Engineer: The target is threonylcarbamoyl-AMP synthase from Xylella fastidiosa: MATTLTLSEAVTALQQGGVIAYPTEAVWGLGCDPRQETAVHTLLNIKQRASGKGLILVTAELNTLQDWLDLDTLSPERLHEVQTSWPGPHTWVLPASTRAPHWITGHHNGLAVRISAHPLVSALCRAWNMALISTSANVAGQPPARRREDLDPSLLPHLAGIVDGPTGGLAQPTSIRDARSGHILRL

The starting 90-residue minibinder is: DELMDRLYELFDEYKAAPESEKVPLKKRLLKIMRKIYEENKGKLPEEERKNSKGSMDEQQRLFEKYGGTFTKEMNDTIDLLFLMMQYLIN

Backbone model:
């Protein structure tokens, strides 16, 4: 029952605090405007997921997040490593500034960020001109959706709409590494 | 769930505590994170299981070697393990 959105319609929905579903590298994702605390809470309620856990942001350009990041704490070599991995299926937990919203960072001092090479994700982020929440489109504890028809019907009434398209074919969700230490958090 | 809630509370307490009071909190954090790993390891691919276990074992070894007192680099490893636990149960 969820409406299929154009990119322009998705931007409007995001501006209004709506939650959208969209395909990503491996699985379908849910997203909303990370600046709107109520939108993030709506997304977490849809997923039946506890607050306090850090969330992943996807963006087309890192500078959309410059106020929320404290990149001066990274060595030039580490920052170069982060930036040259992108665009790509690589999420880095970057040092967060004191201005990063607590509803995004949760209980830790990092901001998980990815610049996706997936064409639809990239186009959506550019049209939106800000970062989006990127989390799997499933109720917590259930398997993620790989196709639009796999989306749990319980999610659909709560979405502002769906940006439709294929996933990118990646077998597993994106890797996650801590930028300060370089350690792998998730393969 | 219940263990993750306890982890969140303990980690907030750890972040707020003065450095002189952090050693027992680090010990409690390591214990609860090991328990979360043990309860969830069967859901992980072998490579992720080995990565998570290896990181926890190294942190435990360092904690025991230095009595919970670390350089800045070693203190950052508690933050790292906390981040790893958040991705373990998803």
């Amino acid at each position: 029952m969820a409406t299929t959105l154009t990119l322009s319609e998705a931007v409007t929905a995001l501006q209004q605090g709506g939650v959208i579903a969209y395909p990503t590298e491996a699985v379908w994702g849910l997203g909303c405007d990370p600046r709107q605390e109520t939108a993030v809470h709506t997304l977490l309620n849809i997923k039946q997921r506890a607050s306090g856990k850090g969330l992943i942001l996807v963006t087309a350009e890192l500078n959309t997040l410059q106020d929320w990041l404290d990149l001066d704490t990274l060595s030039p070599e580490r920052l170069h490593e982060v930036q040259t991995s992108w665009p790509g299926p690589h999420t880095w937990v970057l040092p967060a500034s004191t201005r990063a919203p607590h509803w995004i960072t949760g209980h830790h001092n990092g901001l998980a960020v990815r610049i996706s090479a997936h064409p639809l994700v990239s186009a959506l982020c550019r049209a939106w001109n800000m970062a989006l929440i990127s989390t799997s489109a499933n109720v917590a504890g259930q398997p993620p959706a790989r196709r639009r028809e796999d989306l749990d019907p319980s999610l659909l009434p709560h979405l502002a709409g769906i940006v439709d398209g294929p996933t990118g074919g990646l077998a597993q969700p994106t890797s996650i590494r801590d930028a300060r230490s370089g350690h792998i958090l998730r393969l | 769930d219940e263990l993750m809630d306890r982890l969140y509370e303990l980690f907030d307490e750890y972040k707020a505590a003065p450095e002189s009071e952090k050693v027992p909190l680090k010990k409690r954090l390591l214990k609860i994170m090991r328990k979360i790993y043990e309860e969830n390891k069967g859901k992980l691919p072998e490579e992720e299981r080995k990565n998570s276990k290896g990181s926890m074992d190294e942190q435990q070894r360092l904690f025991e070697k230095y009595g919970g007192t670390f350089t800045k680099e070693m203190n950052d490893t508690i933050d790292l393990l906390f981040l790893m636990m958040q991705y373990l149960i998803n």

Where is the site?

Analyst: It spans target strand residues including V93, A112, I176 and D178, and loops around G54, H107 and R180 to L187. All structures and outcomes here are computed predictions about the interface, not measurements. Each step modifies the parent sequence, the best design so far.

Engineer: The start has no reliable pose, hence no assignable contacts. Does Y8D in helix 1, with D79N and Q86E in helix 4, bind less well?

Analyst: Yes, predicted binding falls. Still without a pose, contacts cannot explain why.

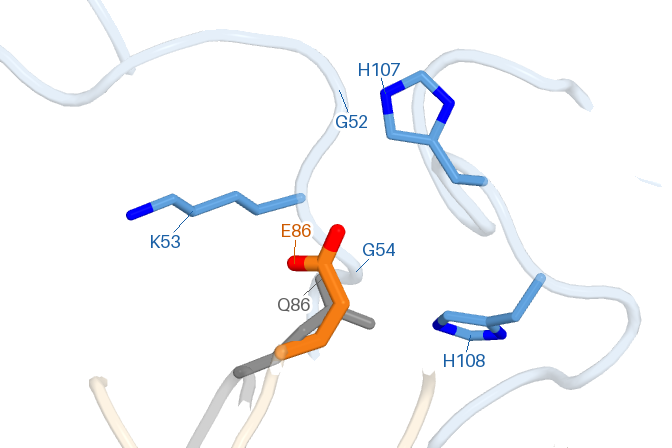
Q86E (old side chain gray, new orange) with target G52, K53, G54, H107 and H108 (blue). The close-ups each come from a single predicted structure, whose polar contacts are dashed; the text goes by what most predictions agree on, which may be fewer bonds.

Engineer: Summarise the consequence of E48Y in helix 3 with D76Y and F82M in helix 4.

Analyst: Predicted binding is about unaltered and placement stays uncertain. The parent sequence stands.

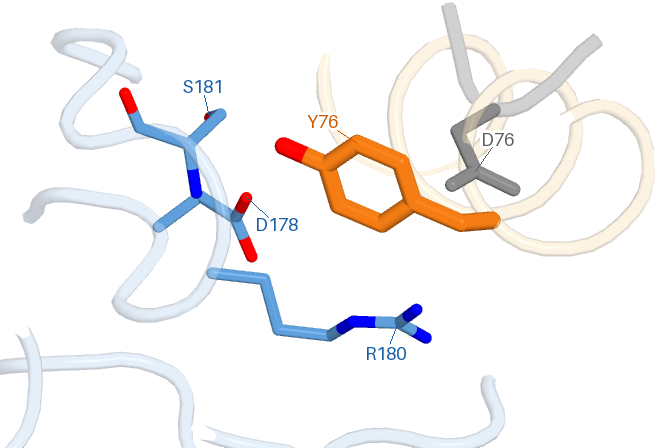
D76Y with target D178, R180 and S181.

Engineer: Do F11Y, K35E and Q86V, in helices 1, 2 and 4, push affinity up or down?

Analyst: Up, in the prediction, and all are kept. A pose emerges: Y11 rests on target H107, V86 grazes target G54 and H108, and E35 has no steady partner. No replacement can be credited alone.

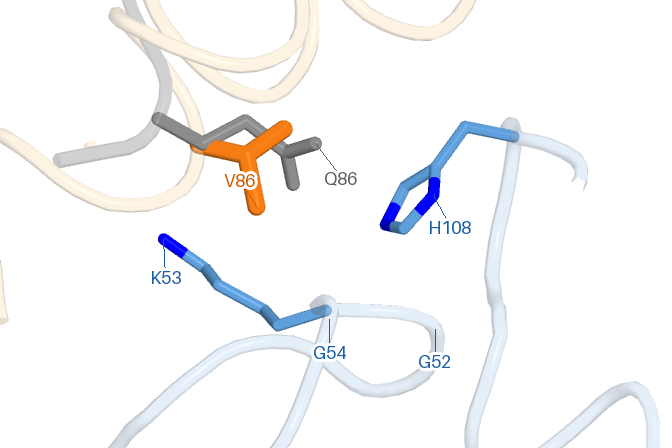
Q86V with target G52, K53, G54 and H108.

Engineer: S55V and F63I change noncontacting helix 3 positions, and M84F a helix 4 residue lying against target L185. Is binding weaker?

Analyst: No, it is modelled as stronger, and these carry forward. F84 retains target L185 and V55 brushes target H183. Binder K15 gains a hydrogen bond to target H107's backbone, while binder D76 and D79 form salt bridges with target R180. The helices may seat better together.

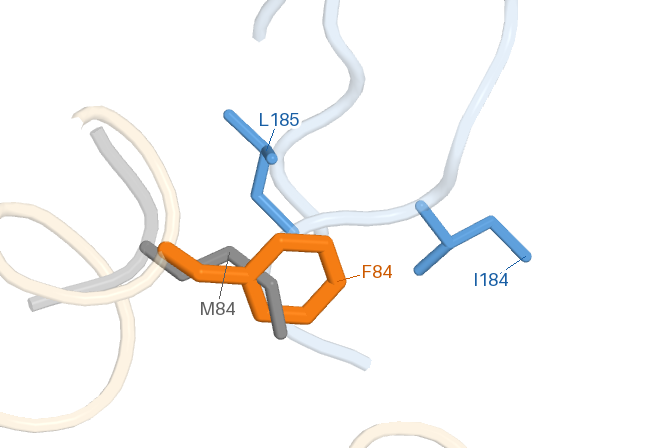
M84F with target I184 and L185.

Engineer: What follows from R6K, K31E and M56L, at noncontacting positions in helices 1, 2 and 3?

Analyst: Greatly reduced predicted binding, with no dependable pose. Direct contacts don't explain it.

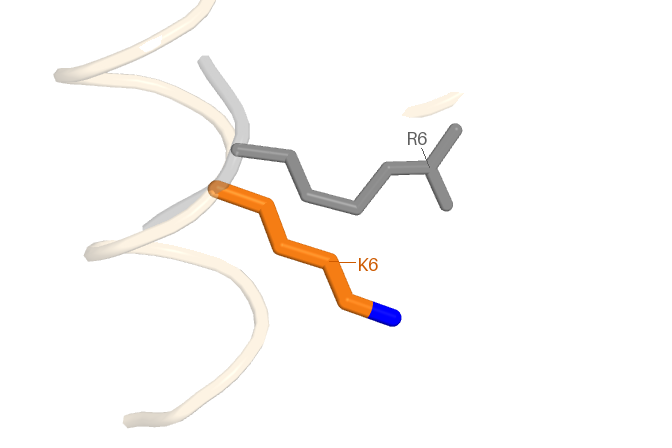
R6K, with no target residue nearby.

Engineer: Up or down for K15S, E47I and D76W? Binder K15 bonds to target H107, E47 lies against target L187, and D76 pairs with target R180.

Analyst: Far down, by prediction, and the pose dissolves. Losing polar links on separate helices may contribute.

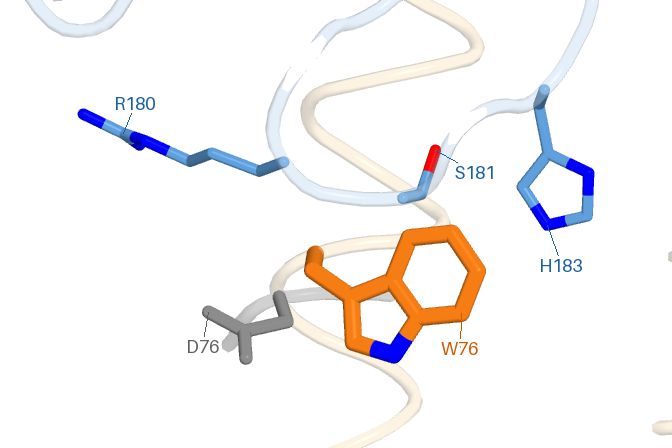
D76W with target R180, S181 and H183.

Engineer: P24E in helix 2, P45S in a loop and Q59M in helix 3 replace residues without steady target contacts. Does binding suffer?

Analyst: Yes, severely in the model. Placement becomes uncertain, for reasons the contacts don't reveal.

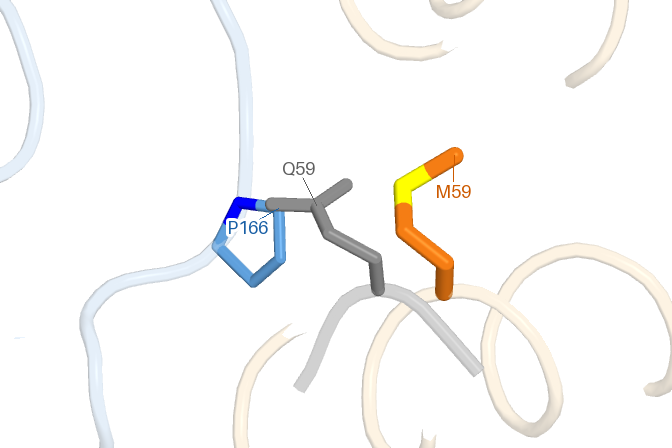
Q59M with target P166, the old binder overlaid on the new pose.

Engineer: Summarise K72W with F82L, in helix 4. K72 sits near the like-charged target R180, and F82 against target H107 and H108.

Analyst: Much weaker computed binding, without a settled pose. Losing the aromatic ring may outweigh any relief of repulsion, though tryptophan's bulk could also hurt.

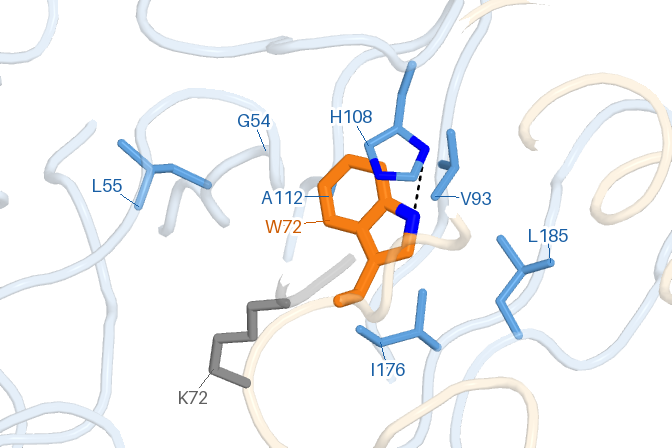
K72W with target residues including V93, H108 and L185, the old binder overlaid on the new pose.

Engineer: Which way for Y8N, N51Y and L83H? Y8 touches target K53 and H107, N51 bonds to target I184's backbone, and L83 nestles among target V93, H108, D178 and L185.

Analyst: Predicted affinity drops sharply, leaving no trustworthy pose. Polar histidine plausibly suits that partly hydrophobic patch poorly, but its effect isn't isolated.

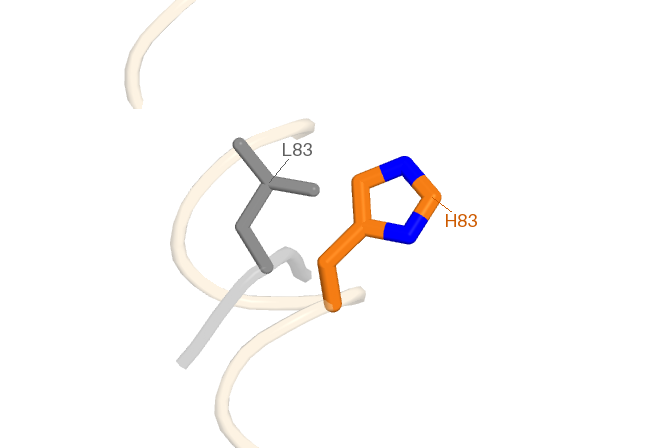
L83H, the old binder overlaid on the new pose, with no target residue nearby.

Engineer: Do D5E and L10I in helix 1, with Q60E in helix 3, weaken binding? None of the old residues steadily touches the target.

Analyst: Yes, greatly, as modelled. E5 reaches target A50 and binder D12 pairs with target K53, but binder Y8, Y11 and K15 all lose target H107. Helix 1 apparently shifts away from a valuable anchor.

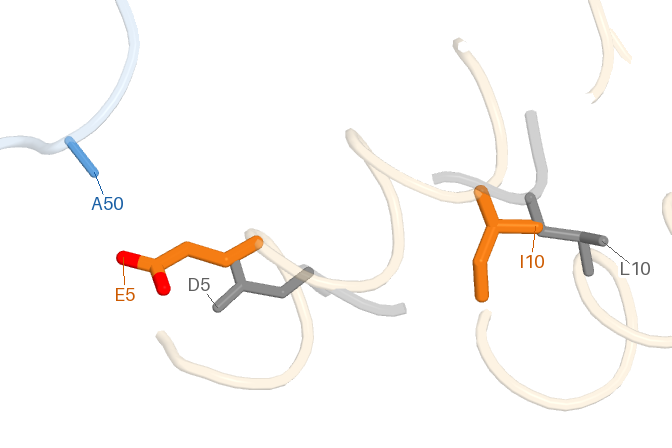
D5E and L10I with target A50.

Engineer: Summarise K15S, L80Q and F82N. K15 bonds to target H107, L80 touches target H183, and F82 covers target H107 and H108.

Analyst: Far poorer expected binding, with no clear pose. Polar amides probably substitute badly for helix 4's hydrophobic surface, and serine lacks lysine's reach.

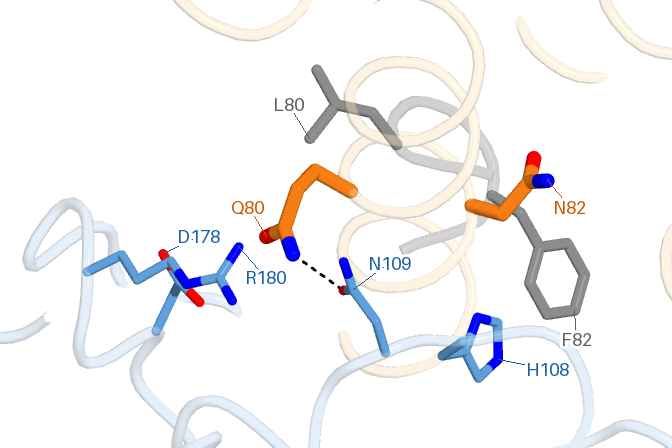
L80Q and F82N with target H108, N109, D178 and R180, the old binder overlaid on the new pose.

Engineer: Up or down for just K31E and P45S, both at noncontacting positions?

Analyst: Up, the prediction says, giving a new parent sequence. Neither engages the target. Binder E48 even loses target R186 and L187, and binder D76 its salt bridge, so contacts don't explain the gain. The earlier setbacks involving these replacements probably arose from their companions.

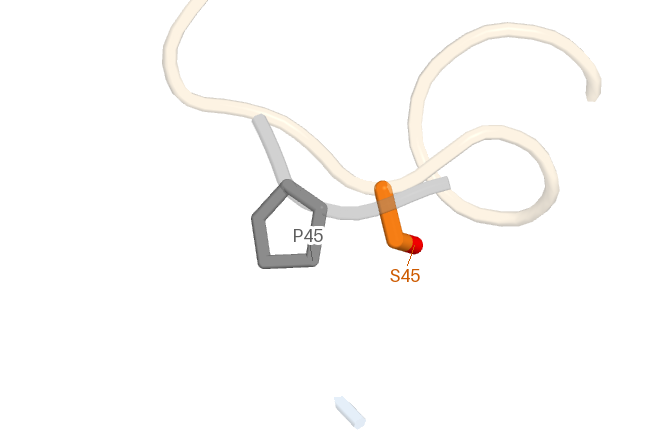
P45S, with no target residue nearby.

Engineer: Does Y8N with F82Y bind less well? Both old rings touch target H107, and F82 also meets target H108.

Analyst: Yes, less well in the model. N8 only skims target S51 and K53, Y82 keeps just target H108, and binder Y87 loses its hydrogen bond there. Reduced aromatic packing around target H107 may be responsible.

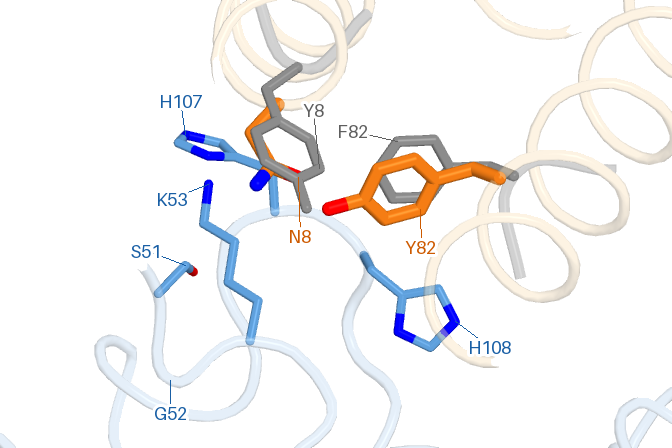
F82Y and Y8N with target S51, G52, K53, H107 and H108.

Engineer: What comes of D12K with L83S? D12 hydrogen-bonds to target H107, and L83 fills the patch by target V93.

Analyst: Greatly reduced predicted binding and an unresolved pose. Serine may leave that patch unfilled, while lysine may disrupt the histidine bond.

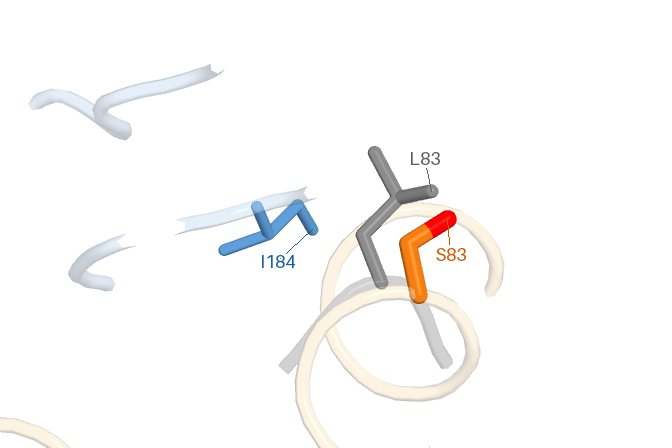
L83S with target I184, the old binder overlaid on the new pose.

Engineer: Which direction for L44M, at a noncontacting loop position, with F84Y, whose old ring rests on target L185?

Analyst: Neither, it seems from the prediction, so the parent sequence stays. Y84 keeps that packing and hydrogen-bonds to target H183 and the backbone of target I184. Those bonds may merely repay the cost of displacing water.

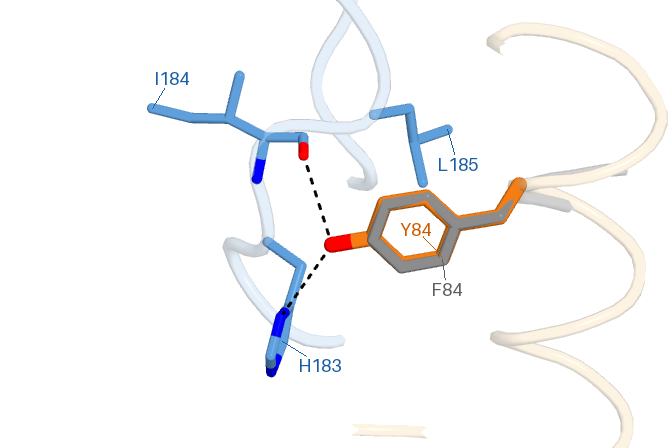
F84Y with target H183, I184 and L185.

Engineer: Is binding poorer with Y8D, D12F and L88W? Y8 and D12 engage target H107, while L88, in helix 4, touches target L185 and R186.

Analyst: Yes, far poorer as computed, with no credible pose. Stripping the histidine's partners or crowding position 88 could each contribute.

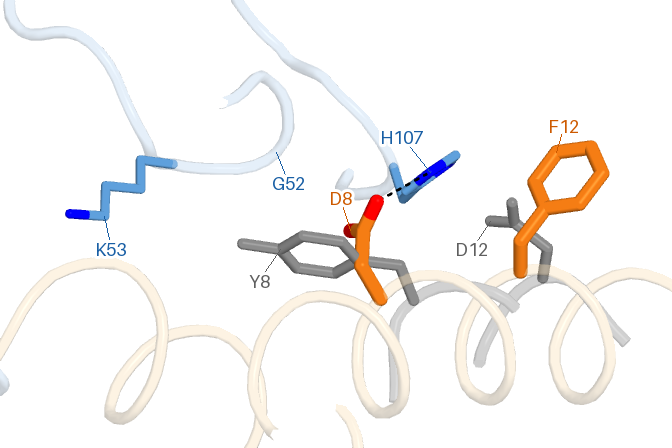
Y8D and D12F with target G52, K53 and H107.

Engineer: Summarise V55S with F84Q. V55 brushes target H183, and F84 lies on target L185.

Analyst: Reduced predicted binding. S55 still grazes target H183, and Q84 bonds to it while retaining target L185. However, binder Y11 loses target H107 and binder Y87 loses target L185, suggesting the new hydrogen bonds don't compensate for lost packing.

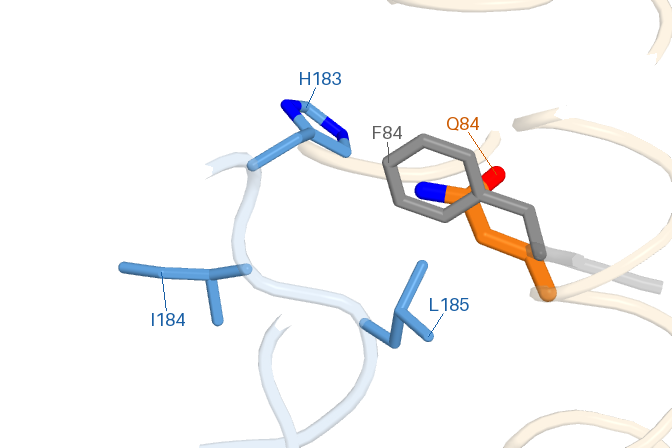
F84Q with target H183, I184 and L185.

Engineer: Do S20E and K26M, at helix 2 positions without target partners, raise or lower affinity?

Analyst: They raise predicted affinity and are kept. Neither makes steady contact, but binder Y8 and E48 gain hydrogen bonds to the backbones of target G52 and L187 respectively, and binder F84 reaches target I184. The effect is presumably indirect.

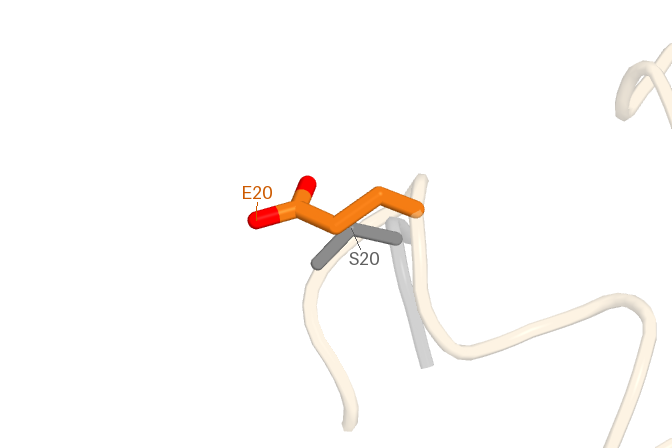
S20E, with no target residue nearby.

Engineer: Does D1S, at the noncontacting terminus, with V86Q bind less well? V86 now rests against target H108.

Analyst: Yes, modelled binding is weaker. Q86 touches target K53, G54 and H108 and bonds to the backbones of target G52 and K53. Contacts alone don't explain the loss, though burying an amide may be costly.

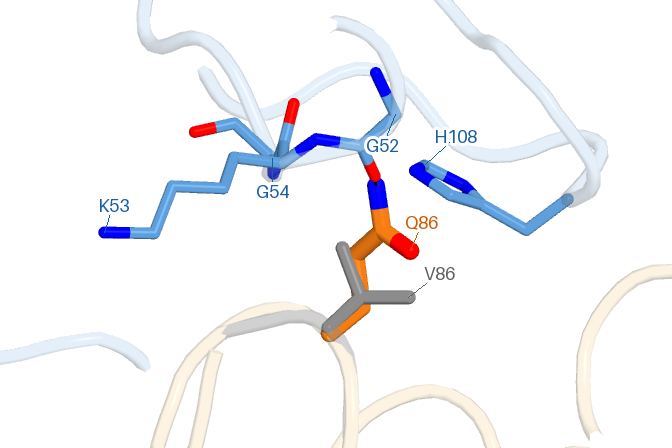
V86Q with target G52, K53, G54 and H108.

Engineer: Which design is best overall?

Analyst: The one carrying F11Y, S20E, K26M, K31E, K35E, P45S, S55V, F63I, M84F and Q86V. It has a confidently modelled interface and far better predicted binding than the start: DELMDRLYELYDEYKAAPEEEKVPLMKRLLEIMREIYEENKGKLSEEERKNSKGVMDEQQRLIEKYGGTFTKEMNDTIDLLFLFMVYLIN

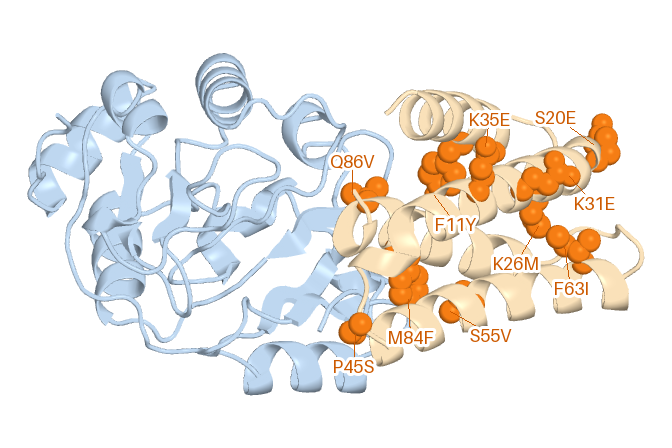
The final complex, target pale blue and binder pale orange, with changed side chains as orange spheres.

Engineer: What does this target want from a binder?

Analyst: The predictions favor a hydrophobic helix 4 face. Binder L83 and Y87 cover target V93, H108 and L185, flanked by binder L80 and L88, with an aromatic at 84 and compact valine at 86. They also favor surrounding target H107 with binder rings Y8, Y11 and F82, plus hydrogen bonds from binder D12 and K15. Binder E47 and E48 hold target L187 at the edge.

They disfavor removing those rings, putting polar side chains in place of helix 4's hydrophobic ones, or trading packing for extra hydrogen bonds. Positions outside the interface can matter in either direction, and because replacements come in groups, each single-position preference remains an inference.